Side-chain changes in a nanobody directed at a DUF7716 domain-containing protein

The site on this Myxococcaceae protein posed a problem of mixed chemistry. Its helices and loops set aromatic and aliphatic side chains among charged and amide groups, so a binder had to cover nonpolar surface without leaving nearby polar groups short of partners. All structures were predicted, and each outcome reflects a computed assessment of the modelled interface, with nothing measured.

Target sequence: MSEPRFETLGAVLKDIQNRNWLHSLYGATRPPWTADTLCVVLERDTYSEEVPEFARRHSLRDVLSVHQAQGIVENARRQLAEPGVDELVQAFNYYFKKDAFIRFTER

Starting nanobody (VHH), the initial lead: QVQLAESGGGLVQPGGSLRLSCSASGGTSRISLMGWYRQAPGKQRELVASIFLNSDGFTNYADSVKGRFTISRDNVEKRVYLEMNNLKPEDTAVYYCNADRRPLFYWGQGTQVTVSS

Predicted structure:
Amino acid sequence: MSEPRFETLGAVLKDIQNRNWLHSLYGATRPPWTADTLCVVLERDTYSEEVPEFARRHSLRDVLSVHQAQGIVENARRQLAEPGVDELVQAFNYYFKKDAFIRFTER
Amino acid sequence: QVQLAESGGGLVQPGGSLRLSCSASGGTSRISLMGWYRQAPGKQRELVASIFLNSDGFTNYADSVKGRFTISRDNVEKRVYLEMNNLKPEDTAVYYCNADRRPLFYWGQGTQVTVSS
Repeated sequence: MSEPRFETLGAVLKDIQNRNWLHSLYGATRPPWTADTLCVVLERDTYSEEVPEFARRHSLRDVLSVHQAQGIVENARRQLAEPGVDELVQAFNYYFKKDAFIRFTER
Repeated sequence: QVQLAESGGGLVQPGGSLRLSCSASGGTSRISLMGWYRQAPGKQRELVASIFLNSDGFTNYADSVKGRFTISRDNVEKRVYLEMNNLKPEDTAVYYCNADRRPLFYWGQGTQVTVSS
């Protein structure tokens, strides 16, 4: 069993299409986050409110599901041909705050 | 607590169609993502289709169902539908409705879809 590891939000968002949709992003603080904010992608219990052991041990909370993050990134890619990490982080923070997808203005 | 109720499953011949429905009740504010997942015997539960309720209806589909299945929504009643066309034996599974309402996932009890001649 591979050990969970901390990753930057930027790295996670760039790789999000390869992540398991049943997992969630866990972090120590609530967004807004930056590209360098550390988080962990963990499998969650889909039938209970129990926090995974790793998250409990490190005082992490469920922030957004991988499935939600995948939708955020796909939405950004429908608006911008090649969104950079800054746009992806902006979209992530906006979704968390507004419960809606950000609208980018054309550059 | 959110409660999800699925309906519309059944037995159908290959090439046939079914329409699944899922309604959400109880504390349904802040549900932003609903979807359909399926689990065949001995296999892991997999995404079939999902739809965001708090946007322009952005949808996702598993590759195996693209072009055959359509997810749609009724935001007023927090209800989603799955139109399944050109059904194949490999679509046989228990289909679960899911609602993602942070920090929790909610699952229905499932509805059986069986595609067999």

Residues were numbered sequentially along each chain, not by an antibody scheme. All changes were in the binder.

Round 1. D100G+F105M lowered predicted affinity. In the binder's CDR3, Asp100 had hydrogen-bonded to target Ser65 and touched Gln68, while Phe105 lay against target Arg44 and Ser65. The variant could not be placed reliably. Glycine removes the carboxylate and loosens the backbone, either of which may have unsettled the loop.

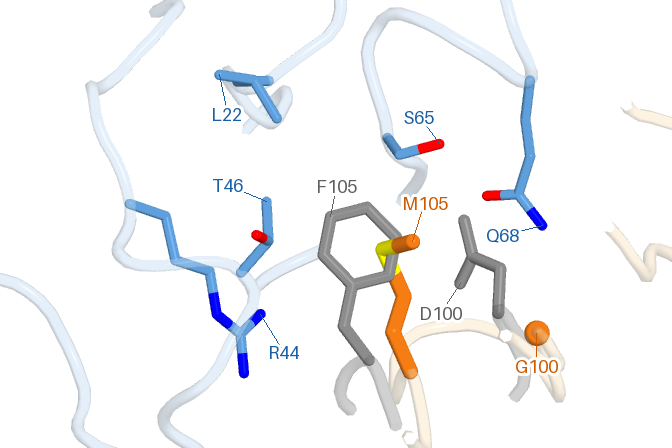
D100G+F105M near target Arg44, Ser65 and Gln68, with old side chains gray, new ones orange and target residues blue. In every panel, a dashed line is a polar contact in that particular model; the discussion ignores those that don't recur across predictions.

Round 2. S55M+T59Y+R102Y was expected to be a much weaker binder than the current lead. In CDR2, Ser55 had touched target Phe101 and Thr59 only grazed target Arg78; Arg102 in CDR3 rested on target Leu64 and Phe96. No dependable binding mode emerged, perhaps because a rigid ring could not follow the path of arginine's flexible chain.

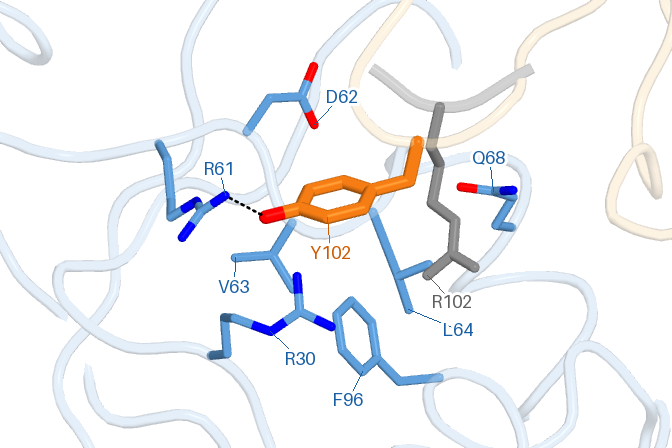
R102Y with target Asp62, Leu64 and Phe96.

Round 3. With L104Y+F105E, predicted affinity fell sharply. These CDR3 changes replaced Leu104, which lay against target Glu49, and Phe105, which covered target Arg44 and Ser65. Glutamate might have paired with Arg44, but the variant's position was too uncertain to show this, and the pair made a nonpolar stretch considerably more polar.

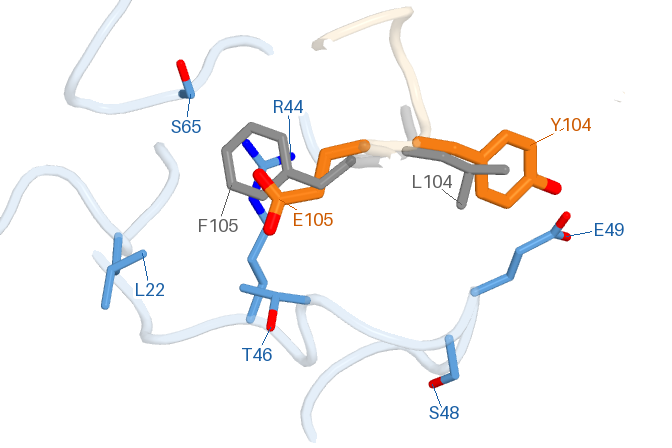
L104Y+F105E laid onto the earlier design's pose, with target Arg44, Glu49 and Ser65.

Round 4. F58T+D100Y gave far lower predicted affinity. Binder Phe58 in CDR2 had spanned target Gly71, Glu74, Arg78 and Phe101. Glycine leaves room on a helix for a broad ring, which threonine probably could not fill. Tyrosine also removed the Asp100 carboxylate that bonded to target Ser65, and the complex was poorly defined.

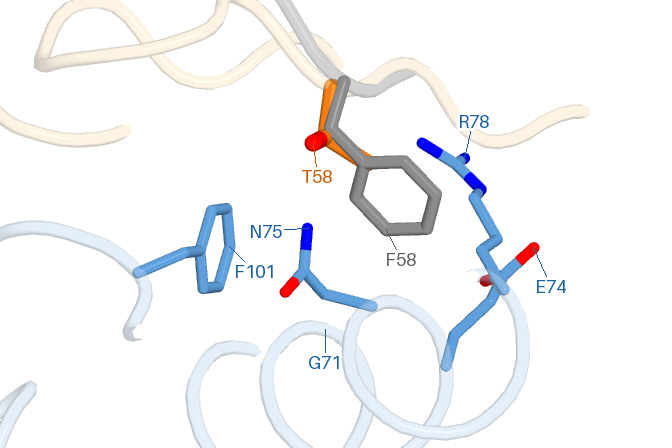
F58T with target Gly71, Glu74, Arg78 and Phe101.

Round 5. N54S+F58L, both in CDR2, made for a weaker predicted binder. Asn54 had hydrogen-bonded to the backbone of target Asp99. Leucine kept position 58 nonpolar but lacked a flat face to lay over target Gly71. Without a trustworthy model, the effects could not be separated.

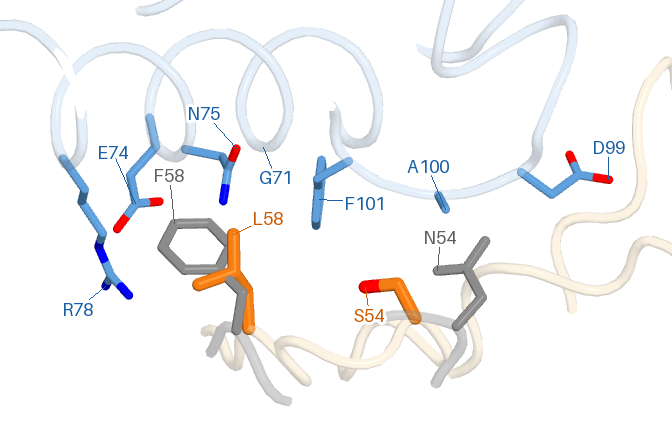
N54S+F58L with target Gly71, Arg78, Asp99 and Phe101.

Round 6. S55T+P103T left predicted affinity essentially unchanged, and the current lead stayed. Thr55 added target Ala100 to the existing contact with target Phe101. In CDR3, Pro103 had only brushed target Arg44 and Asp62, whereas Thr103 hydrogen-bonded to both and touched Ser24, Val63 and Leu64. Binder Ser32 gained a bond to target Gln68, but framework Leu47 left target Trp21. The added contacts brought no evident benefit.

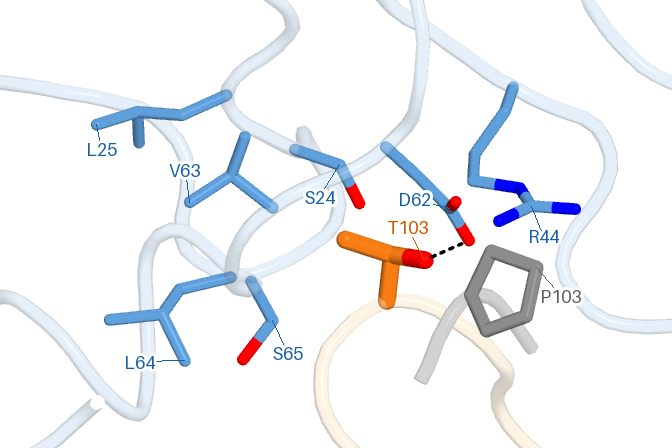
P103T, with the old binder laid onto the new pose, near target Ser24, Arg44, Asp62 and Leu64.

Round 7. Predicted affinity was lower for L33S+S50R+N54F. In CDR1, Ser33 lost the hold that leucine had on target His67. In CDR2, Arg50 and Phe54 still touched target His67 and Asp99, respectively, but without the former hydrogen bonds. Binder Leu47 also left His67 and Phe52 left target Tyr95. These losses plausibly outweighed a new bond from binder Ser32 to target Gln68.

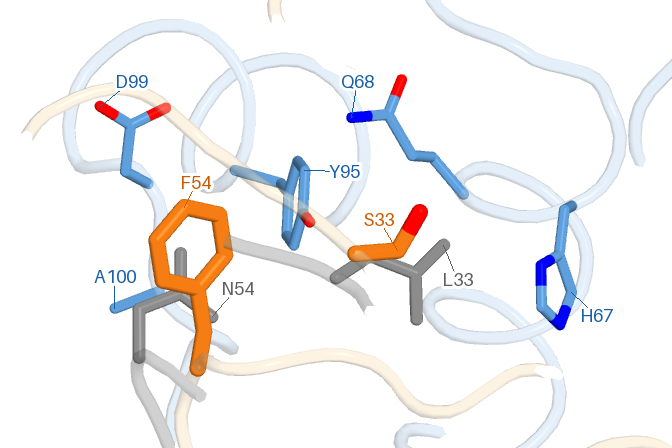
L33S+N54F with target His67, Gln68 and Asp99.

Round 8. N54R+S55E was expected to bind more weakly. Long, charged side chains replaced the compact CDR2 residues that had met target Asp99 and Phe101. The variant had no well-defined placement; the loop may have sat too close to the target to accommodate them.

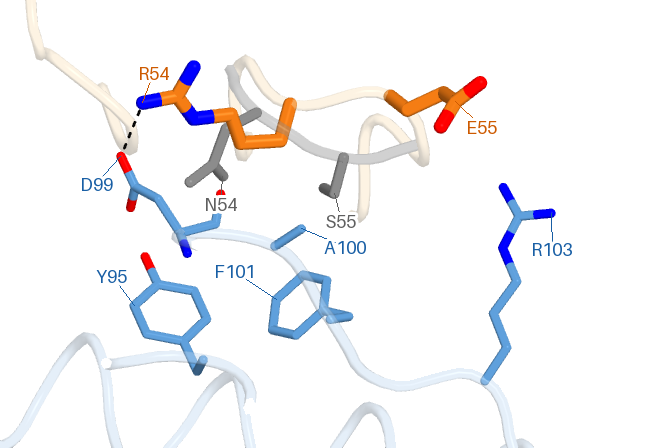
N54R+S55E with target Asp99, Ala100 and Phe101.

Round 9. D100Y+L104Y reduced predicted affinity greatly. It introduced bulky rings into CDR3, where Asp100 had met target Ser65 and Gln68 and Leu104 had met target Glu49. No reliable complex resulted. Each change had now appeared in another unfavorable combination, but neither had been tested alone.

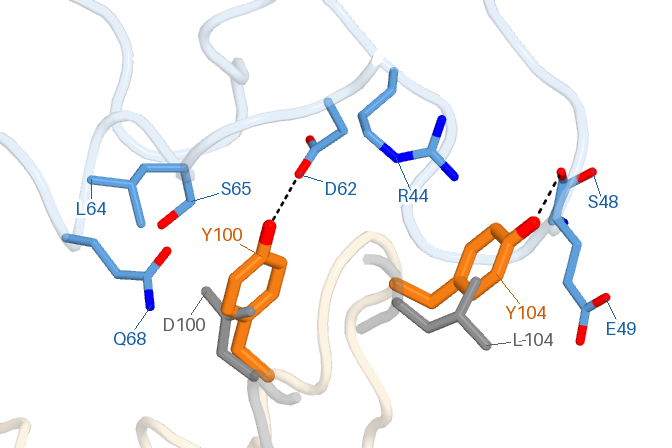
D100Y+L104Y with target Glu49, Ser65 and Gln68.

Round 10. F52Q+D100R+R102K yielded a far weaker predicted binder, with uncertain geometry. Phe52 in CDR2 had occupied a largely nonpolar patch formed by target Gly71, Tyr95 and Phe101, probably a poor setting for an amide. Arg100 reversed a charge near target Arg44, and Lys102 removed the guanidinium from the side chain lying on target Leu64 and Phe96.

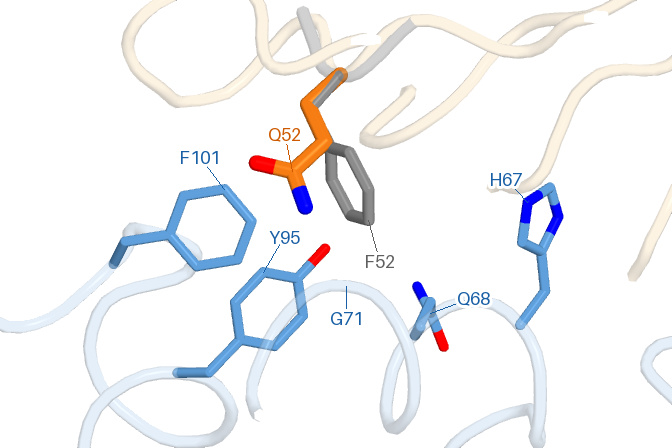
F52Q laid onto the earlier design's pose, with target Gly71, Tyr95 and Phe101.

Round 11. After F58P+R102F, predicted affinity was much lower. Proline removed the ring over target Gly71 and constrained the binder's backbone, while phenylalanine removed the charge beside target Leu64 and Phe96. The pose was unresolved, leaving either change a possible cause.

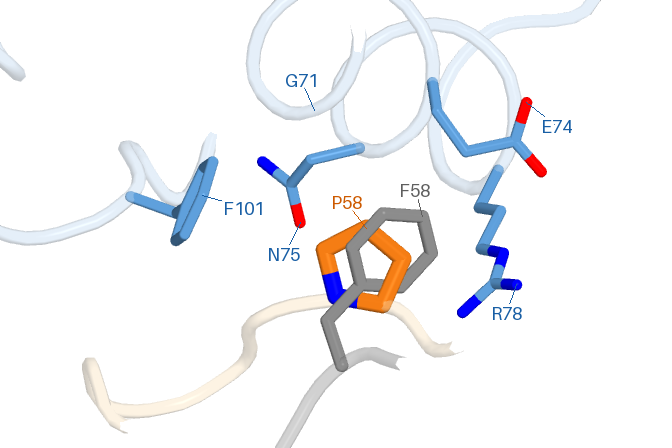
F58P with target Gly71, Glu74, Arg78 and Phe101.

Round 12. L33I+G57S raised predicted affinity and became the current lead. Ile33 in CDR1 kept leucine's contact with target His67 and added Gln68. Position 57 in CDR2 made no lasting contact before or after, so any effect there was presumably indirect. Binder Arg102 gained a salt bridge to target Asp62, and Ser32 switched its hydrogen bond from target Tyr95 to Gln68. The new packing and charge pairing may have offset lost bonds from framework Tyr37 and Arg45 to target His67 and Tyr47, respectively.

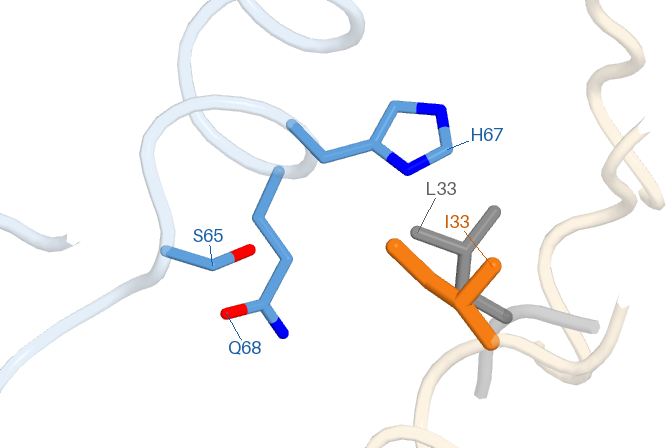
L33I with target Ser65, His67 and Gln68.

Round 13. F58G+P103K was expected to be a much weaker binder than the current lead. Glycine stripped away the side chain covering target Gly71 and its neighbors. Lysine brought positive charge near target Arg44, to which the Pro103 backbone had hydrogen-bonded. Lost packing and repulsion were both plausible, but no credible pose was available to distinguish them.

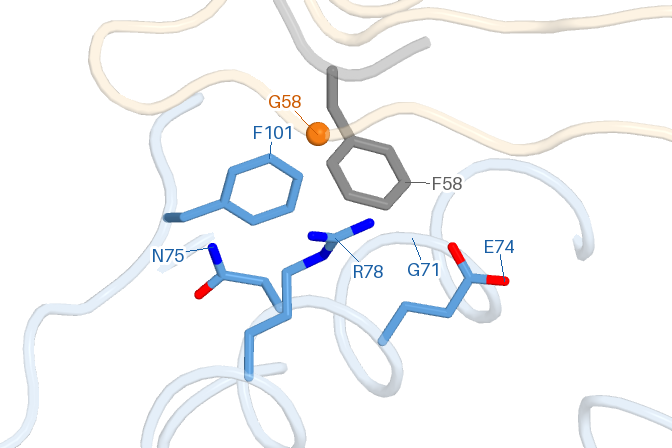
F58G with target Gly71, Glu74, Arg78 and Phe101.

Round 14. For F52Y+F58S+R102Y, predicted affinity dropped steeply. Tyr52 added a hydroxyl where phenylalanine had met target Tyr95 and Phe101, and Ser58 gave up the ring over target Gly71. Tyr102 could not reproduce arginine's salt bridge to target Asp62. The variant's own contacts remained undetermined.

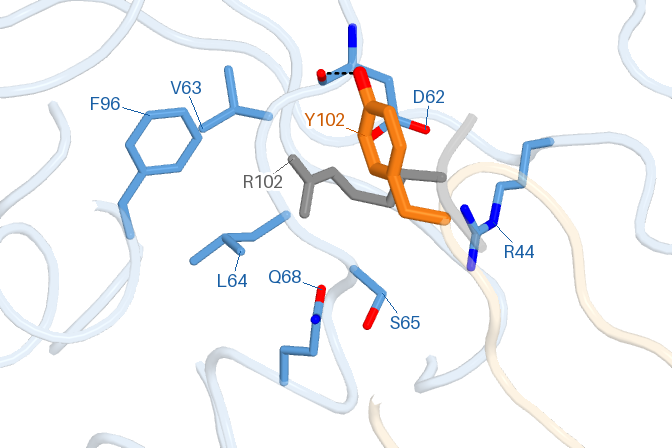
R102Y with target Asp62, Val63 and Leu64.

Round 15. F52I+N54S+D100E had higher predicted affinity and replaced the current lead. The binder shifted on the target. Ile52 lay against target His67 and Gln68, giving up phenylalanine's contacts with Gly71, Tyr95 and Phe101. Ser54 exchanged contact with target Asp99 for a hydrogen bond to the Phe101 backbone. Glu100 kept the salt bridge that Asp100 had by then formed with target Arg44, but lost the bond to Ser65. Binder Arg30 paired with target Asp99, and framework Tyr37 and Leu47 reached target Thr46 and Leu22, although Ile33 left His67. Smaller CDR2 side chains may have permitted this reseating; the contrast with round 5 suggested that the effect of N54S depended on its companions.

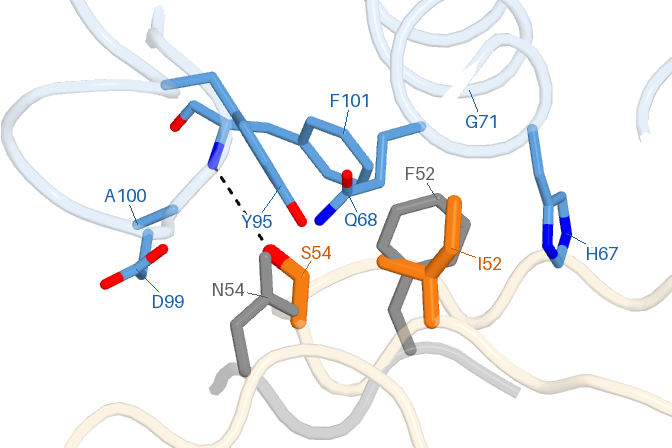
F52I+N54S with target His67, Gln68, Asp99 and Phe101.

Round 16. I52T+F58M+R102Y produced a large fall in predicted affinity. Threonine shrank the side chain against target His67 and Gln68, and methionine replaced the ring over target Gly71. Arg102 had by now been salt-bridged to target Asp99 and hydrogen-bonded to the Phe96 backbone. Tyrosine could not supply that charge, which may help explain why no convincing complex formed.

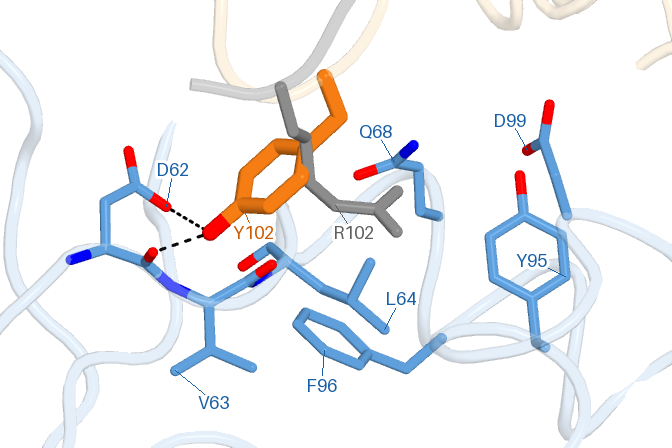
R102Y with target Leu64, Phe96 and Asp99.

Round 17. F58Y+F105M was expected to be a much stronger binder and became the current lead. Tyr58 stayed on target Gly71 and Glu74, left Asn75, Arg78 and Phe101, packed against His67 and Gln70, and hydrogen-bonded to Gln17. Met105 only skimmed target Thr46, whereas phenylalanine had rested on it and Arg44. Binder Ile52 reached target Tyr95 and Phe101, and Ser50 packed on His67; the bond from Ser32 to target Gln68 and the Glu100 salt bridge disappeared. Keeping the ring while adding a hydroxyl was a plausible source of the gain, although neither change was isolated.

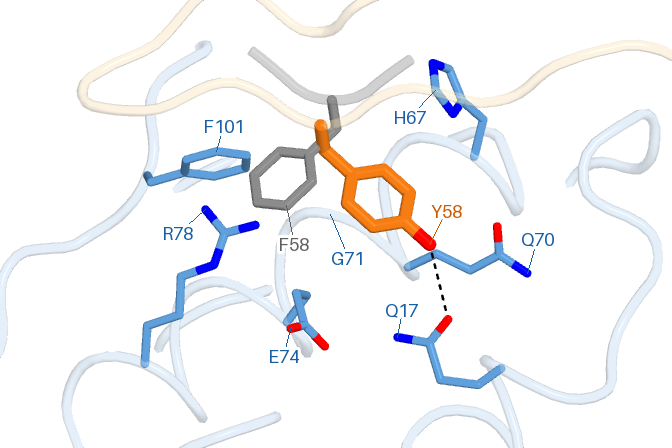
F58Y with target Gln17, His67, Gln70, Gly71 and Glu74.

The best design overall carried L33I+F52I+N54S+G57S+F58Y+D100E+F105M. Its interface was modelled with confidence, and its predicted affinity was far higher than that of the starting nanobody.

Final sequence: QVQLAESGGGLVQPGGSLRLSCSASGGTSRISIMGWYRQAPGKQRELVASIILSSDSYTNYADSVKGRFTISRDNVEKRVYLEMNNLKPEDTAVYYCNAERRPLMYWGQGTQVTVSS

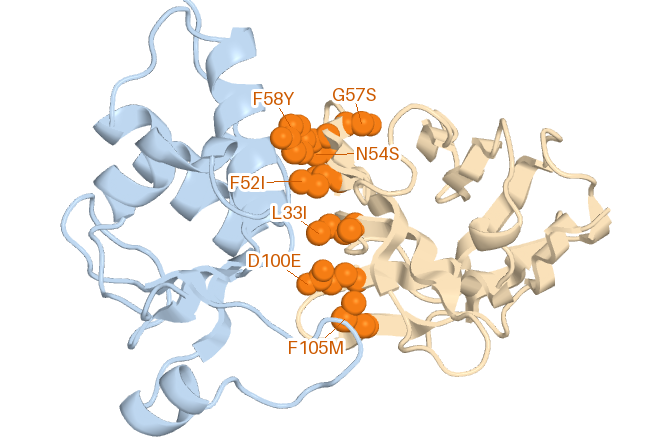
The whole final complex, with the target pale blue, the binder pale orange and side chains that differ from the start as orange spheres.

For this target, the predictions favored an aromatic ring at binder position 58, over target Gly71, with tyrosine also reaching Gln17. They favored isoleucine at 33 and 52 around target Gln68, with Ile52 extending to Tyr95 and Phe101. Compact polar residues suited the surrounding CDR2 sites: Ser50 at target His67, Ser54 at the Phe101 backbone and Asp56 at Asn75 and Arg78. Binder Arg30 and Arg102 complemented target Asp99, while framework Tyr37, Leu47, Asn60 and Trp107 covered target Trp21, Leu22, Thr46 and Tyr47.

The predictions disfavored combinations that removed the ring at 58, replaced Arg102, put more polar residues at 52 or bulky ones at 54, or removed the acid at 100, even though the final Glu100 had lost its salt bridge. Every round combined changes, so these preferences remained inferences about modelled complexes.